Side-chain replacements in a nanobody designed against a Nocardia VbhA domain protein

The target is an antitoxin VbhA domain-containing protein from Nocardia, and the sequence used may represent one domain of it. The site is largely helical, combining nonpolar and aromatic surface with several acidic side chains, and also includes the N-terminus.

Target sequence: MTEPLPISEEFPDLFDGVPEQEQEAVVQVLASHRLDGMTLTREIVAEAIGYATGELSEAEYDQRVADRAATERG

Starting nanobody (VHH, 122 residues): QVQLQESGGGLVQPGGSLTLSCAASGYTESIFLMGWFRQAPGKENEGVAAISVRSGRTTYADSVKGRFTISRDNAKDTVYLRMNSLKPEDTAIYYCASVTRDRGRRRFVMYWGQGTQVTVSS

All structures and outcomes described here are computational predictions, assessed at the binding interface, and none is measured. Numbering runs sequentially along each chain and follows no antibody scheme.

In the starting design, the binder's CDR1 loop lies against target V29 and S32, CDR2 meets target L35, D36 and T2, and the framework covers target M1. CDR3 extends from target E24, A25, Q28 and V29 across to A48, Y51, E58, Y61 and D62. Each trial modifies the running best, initially this design, and is compared with it.

The predicted effect of F32Y with V53A, in trial 1, is stronger binding. In CDR1, the tyrosine keeps the phenylalanine's contact with target V29 and also reaches target H33. Position 53 in CDR2 has no stable contact as either residue. Elsewhere, binder V99 gains packing on target A25, and binder R107 forms a backbone hydrogen bond to target Y51. The longer aromatic side chain plausibly helps, although neither replacement is tested alone. Both are carried forward.

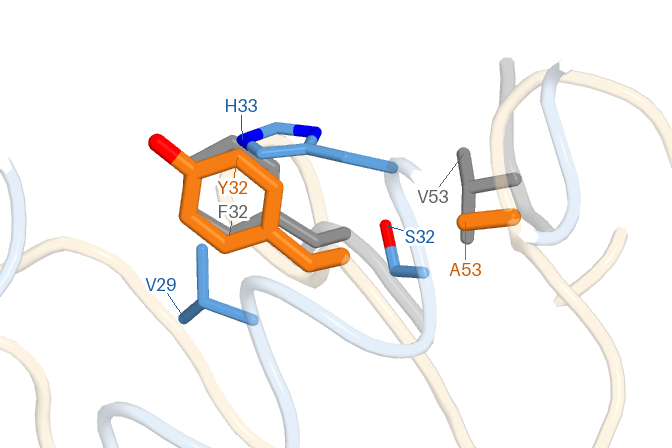
F32Y and V53A with target V29, S32 and H33, showing old side chains in gray, new ones in orange and target residues in blue. Here and below, any dashes link polar atoms that lie close in one sampled model; the text follows the consensus of the predictions, so the two can differ.

In trial 2, the variant L33T with M110N gives a large predicted loss of affinity. In the running best, L33 in CDR1 rests on target Q28 and S32, and M110 in CDR3 lies along target E24, A25 and Q28. The variant cannot be placed reliably on the target, perhaps because shorter, polar side chains cover this helical surface poorly. Neither replacement is kept.

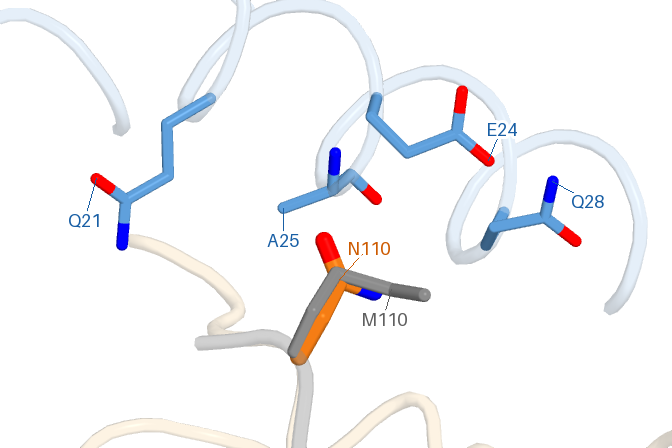
M110N laid onto the earlier design's pose, beside target Q21, E24, A25 and Q28.

For S52Q with S55N, in trial 3, the predicted binding outlook is strongly negative. Both CDR2 serines hydrogen-bond to target D36, and S52 also touches target L35. Amides can donate hydrogen bonds too, but may be too long for a space that suits a hydroxyl. No dependable pose is available to check this, and the serines stay.

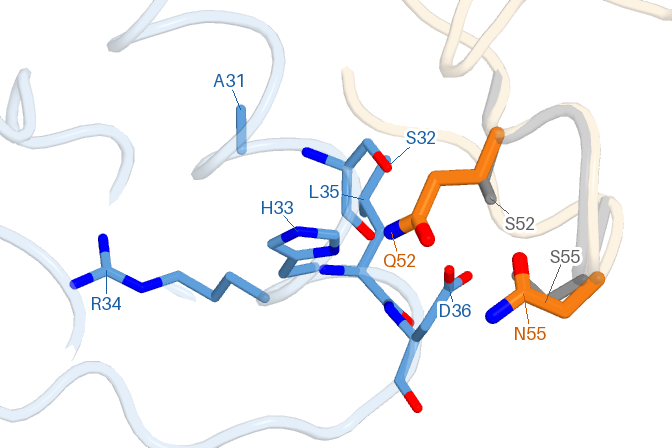
S52Q and S55N superimposed on the earlier design's pose, with target residues A31 through D36.

Carrying R101V and R103H, the binder in trial 4 is predicted to be greatly impaired in binding. In CDR3, R101 lies against target Y51 and Y61, hydrogen-bonds to Y51 and forms salt bridges with target E58 and D62, while binder R103 also pairs with D62. Valine keeps only the packing on target Y51, and histidine hydrogen-bonds to target E58. Removing positive charge from this acidic patch probably explains the decline, and the arginines are retained.

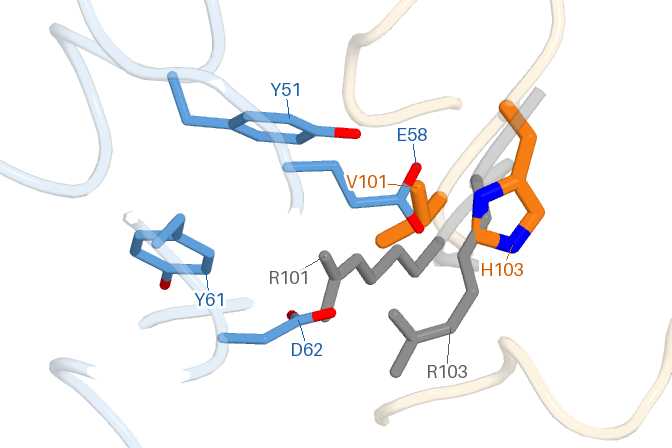
R101V and R103H with target Y51, E58, Y61 and D62.

The expected effect of S52D with R103N, in trial 5, is much weaker binding. Aspartate puts a negative charge where serine hydrogen-bonds to target D36, and asparagine cannot reproduce the arginine's salt bridge to target D62. Repulsion and lost attraction may both contribute, but the variant has no reliable modelled placement. It is discarded.

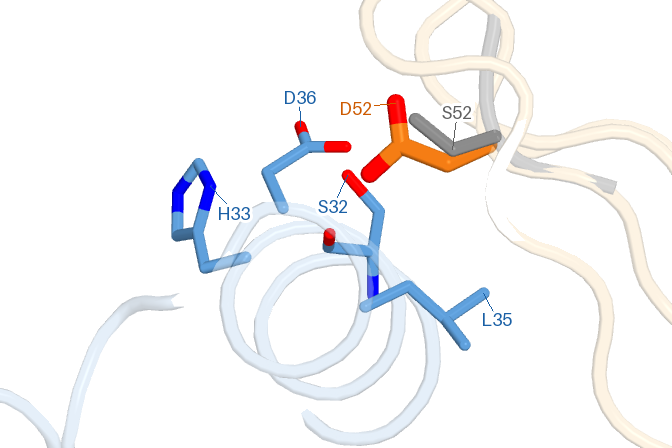
S52D laid onto the earlier design's pose, near target S32, H33, L35 and D36.

In trial 6, the variant L33F with F108Y shows a predicted loss of affinity. Phenylalanine at binder position 33 touches target Q28 and S32, as leucine does. In CDR3, the new tyrosine keeps target V29, Y51 and Y61 and adds a hydrogen bond to Y61, but loses target A48. Binder R54 also stops packing on target D36. The added bond apparently fails to offset the altered packing, and the running best stands.

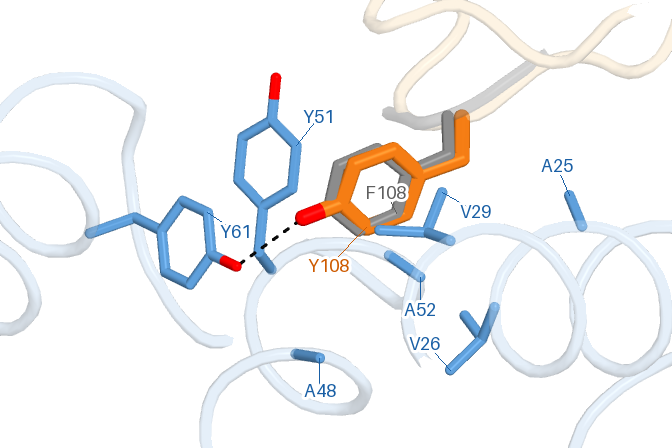
F108Y among target A25, V26, V29, A48, Y51 and Y61.

The computed binding outlook for R101L with R103L, in trial 7, is strongly negative. Leucines offer nonpolar bulk but cannot replace the arginines' salt bridges to target E58 and D62 or the hydrogen bond to target Y51. No trustworthy pose emerges, and the pair is dropped. As in trial 4, the result suggests that packing alone is insufficient at this patch.

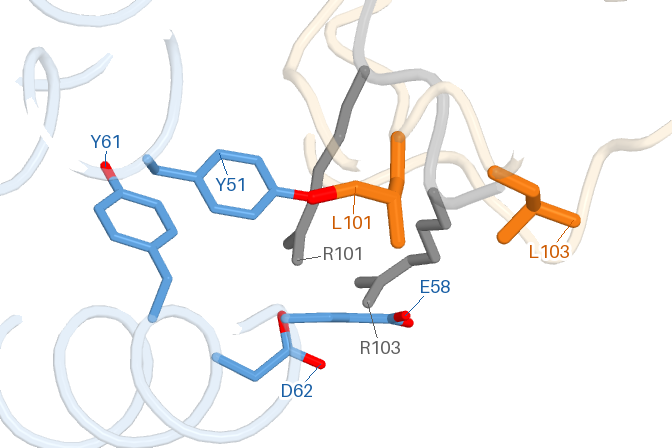
R101L and R103L with target Y51, E58, Y61 and D62.

With S55M and G104P, the binder in trial 8 is predicted to be about unchanged in binding. Methionine touches target D36 but gives up the serine's hydrogen bond, and position 104 in CDR3 has no persistent contact before or after. Binder T59 gains a hydrogen bond to target T2, while binder R57 and R107 lose theirs to target L35 and Y51, respectively. The S55 hydroxyl thus appears dispensable in this setting. Neither replacement is adopted.

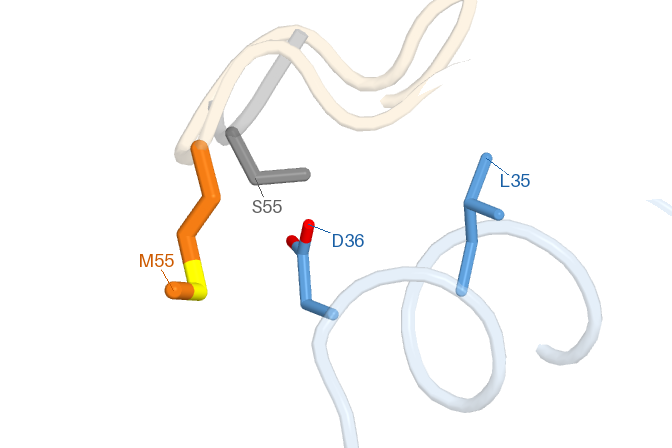
S55M beside target L35 and D36.

The likely effect of S52D with F108Y, in trial 9, is a large drop in predicted binding. Aspartate again replaces a hydrogen-bond donor to target D36 with a like charge, and tyrosine adds a hydroxyl to a ring lying among target V29, A48, Y51 and Y61. The variant cannot be positioned with confidence and is set aside. Because F108Y retains a pose in trial 6, suspicion falls mainly on S52D.

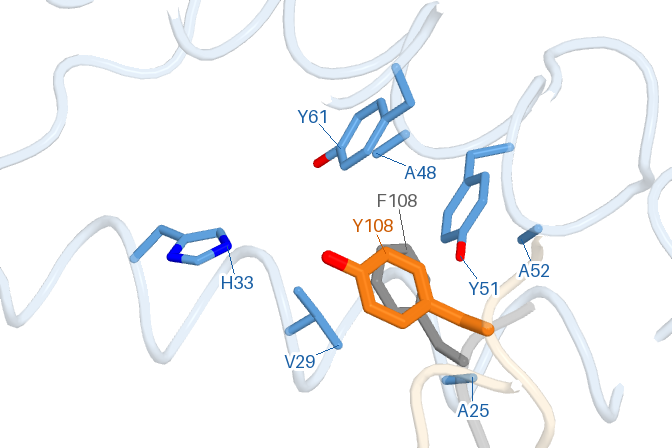
F108Y with target A25, V29, H33, A48, Y51 and Y61.

In trial 10, the variant R106G with M110A gives a predicted loss of affinity. In CDR3, R106 meets target E58 through packing and a backbone hydrogen bond, whereas glycine only grazes target Y51 and E58. Alanine scarcely reaches the target helix that methionine covers at E24, A25 and Q28, and binder L33 loses target Q28. Both truncations seem to remove useful surface, and neither is kept.

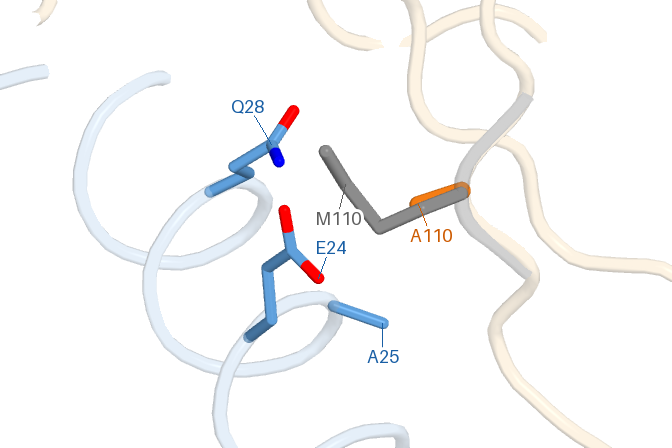
M110A opposite target E24, A25 and Q28.

For Y32N with T58E, in trial 11, the modelled binding outlook is strongly negative. Asparagine exchanges the ring's packing on target V29 and H33 for a backbone hydrogen bond to target S32. Binder position 58 only brushes target L35 as either residue. Lost aromatic packing is the more evident explanation, although the added charge could also matter. The running best is unchanged.

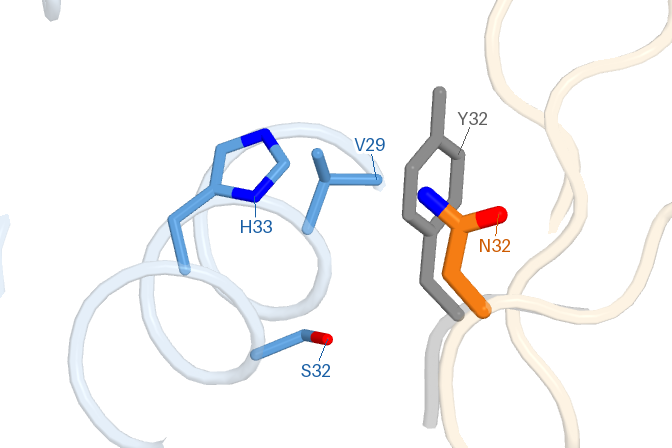
Y32N with target V29, S32 and H33.

Carrying S52T and T100S, the binder in trial 12 is predicted to be improved in binding. Threonine at position 52 preserves the hydrogen bond to target D36 and the contact with target L35, and adds packing on target S32 and D36. Binder T59 also gains a hydrogen bond to target T2. The extra methyl group plausibly fills space without displacing the hydroxyl. Position 100 in CDR3 makes no lasting contact either way, but an indirect contribution is possible. Both replacements enter the running best.

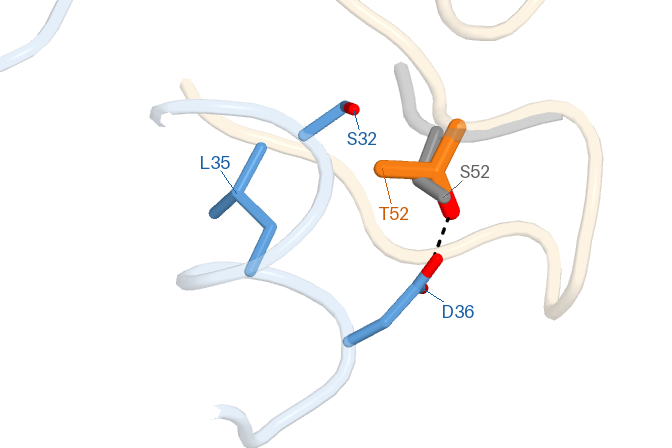
S52T with target S32, L35 and D36.

The expected effect of R106G with M110A, applied to the new running best in trial 13, is much weaker binding. Here R106 lies against target Y51 and E58, and glycine leaves only marginal contact. Alanine holds none of the methionine's contacts steadily. Binder L33 again loses target Q28, and binder T59 loses its hydrogen bond to target T2. The pair is rejected in both backgrounds, consistent with a need for reach at one or both positions.

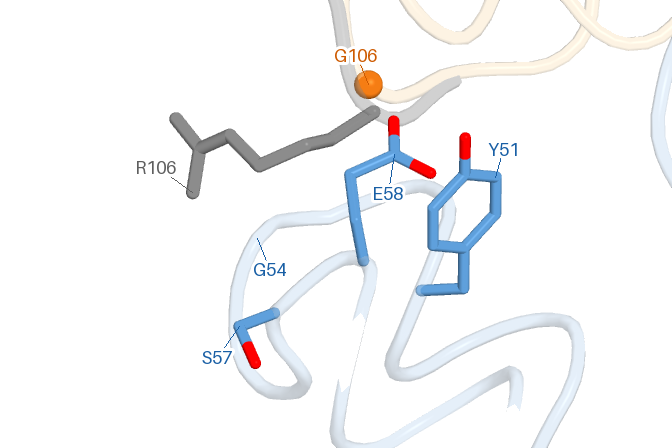
R106G near target Y51, G54, S57 and E58.

In trial 14, the variant S55L with V99L shows a large predicted loss of affinity. Leucine at position 55 touches target D36 without hydrogen-bonding to it. Leucine at position 99 in CDR3 keeps target Q28 and V29 but loses A25, and binder L33, R54 and T59 also shed contacts. Since methionine is tolerated at position 55 in trial 8, crowding at 99 is a reasonable but unproven explanation. The variant is not retained.

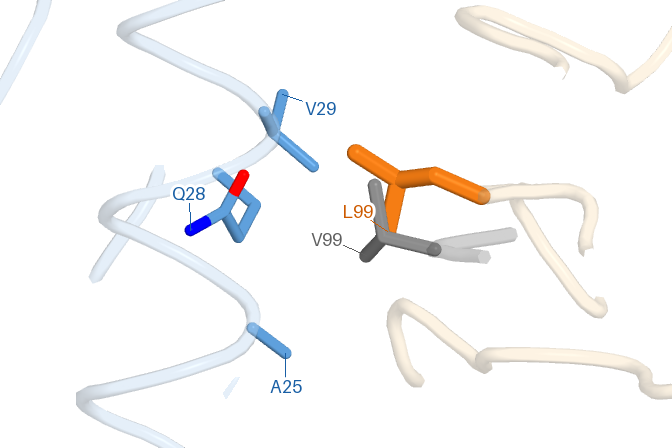
V99L against target A25, Q28 and V29.

The predicted binding outlook for L33I with R107W, in trial 15, is strongly negative. Binder L33 now contacts target M1, Q28 and S32, while R107 in CDR3 only skims target Y51 and A52. Isoleucine branches closer to the backbone, and tryptophan trades charge for a bulky ring. Without a credible pose, the contacts cannot show which change matters. Both are dropped.

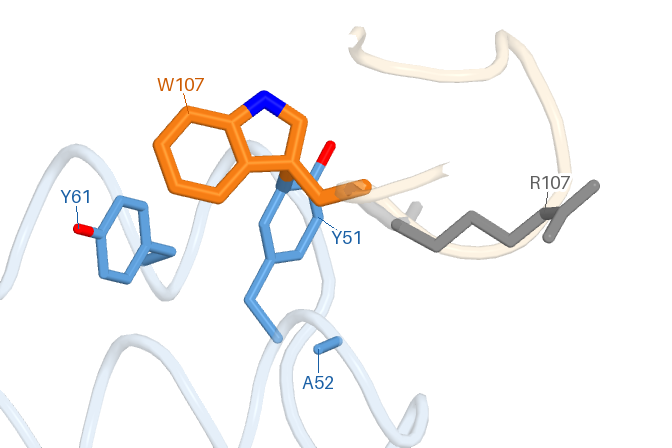
R107W near target Y51, A52 and Y61.

With L33I and T52I, the binder in trial 16 is predicted to be severely impaired in binding. Isoleucine at position 52 is branched like threonine but lacks the hydroxyl that bonds to target D36. The variant again has no reliable placement and is discarded. Because it shares L33I with trial 15, altered packing near target Q28 and S32 may matter as much as the missing hydroxyl.

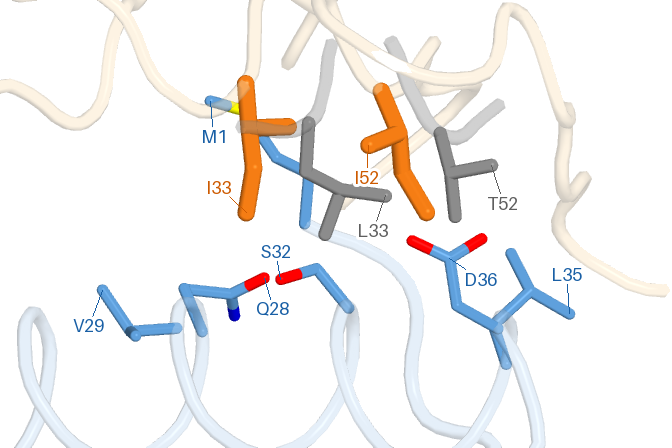
L33I and T52I with target M1, Q28, V29, S32, L35 and D36.

The expected effect of Y32E with T59Y, in trial 17, is much weaker binding. Glutamate loses the ring's packing on target V29 and H33, leaving only faint contact with target S32 and H33. Tyrosine at position 59 in CDR2 spreads over target M1, T2, E3 and L35 but forfeits the hydrogen bond to T2. Binder R106 and F108 lose target E58 and Y61, respectively. Broader N-terminal contact apparently does not compensate, and neither replacement is kept.

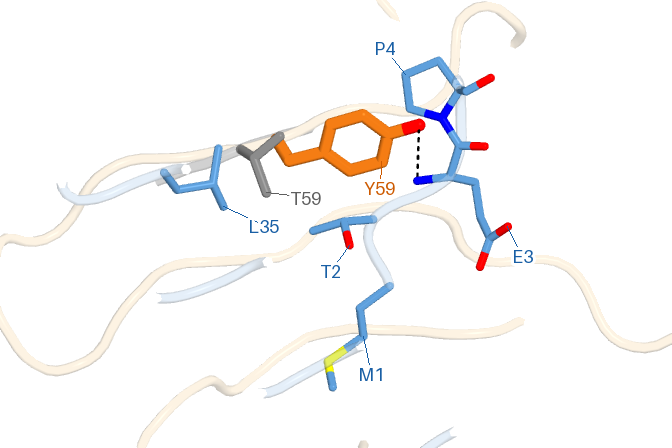
T59Y with target M1, T2, E3, P4 and L35.

The overall best is the design from trial 12, which carries F32Y, S52T, V53A and T100S. It is predicted to bind far better than the starting design, and its interface is modelled with confidence.

Final sequence: QVQLQESGGGLVQPGGSLTLSCAASGYTESIYLMGWFRQAPGKENEGVAAITARSGRTTYADSVKGRFTISRDNAKDTVYLRMNSLKPEDTAIYYCASVSRDRGRRRFVMYWGQGTQVTVSS

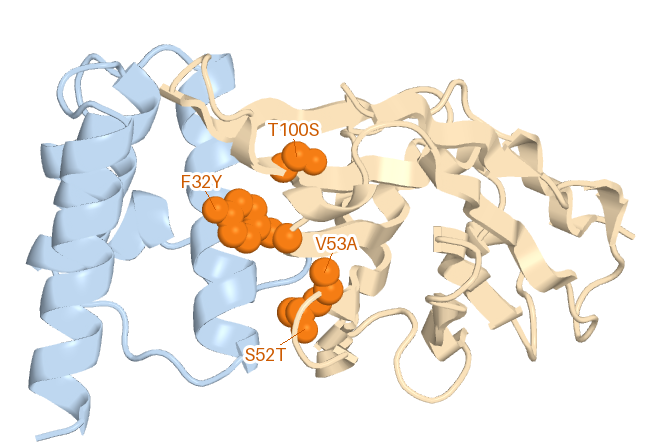
The whole final complex, with the target in pale blue, the binder in pale orange and side chains that differ from the start as orange spheres.

The predictions favor a binder that covers the target helix from E24 to H33 with closely fitted aromatic and nonpolar side chains. On the binder these are tyrosine at 32, leucine at 33, valine at 99, methionine at 110 and phenylalanine at 108, which also reaches target A48, Y51 and Y61. At target L35 and D36 they favor a small hydroxyl-bearing residue at binder position 52, with threonine in the best design, supported by binder R54, S55 and R57. The target patch of Y51, E58, Y61 and D62 is best served by long, positive side chains at binder positions 101 and 103, with R106 alongside. Binder F37, A50 and T59 contact the target's N-terminus.

The predictions disfavor removing the arginines at binder positions 101 and 103, placing an acidic or larger residue at 52, giving up the ring at 32, shortening 106 and 110 together, and reshaping 33, 99 or 108. A new hydrogen bond does not rescue variants that lose packing at 32 or 108. Because every trial changes two residues, these preferences for individual positions remain inferences.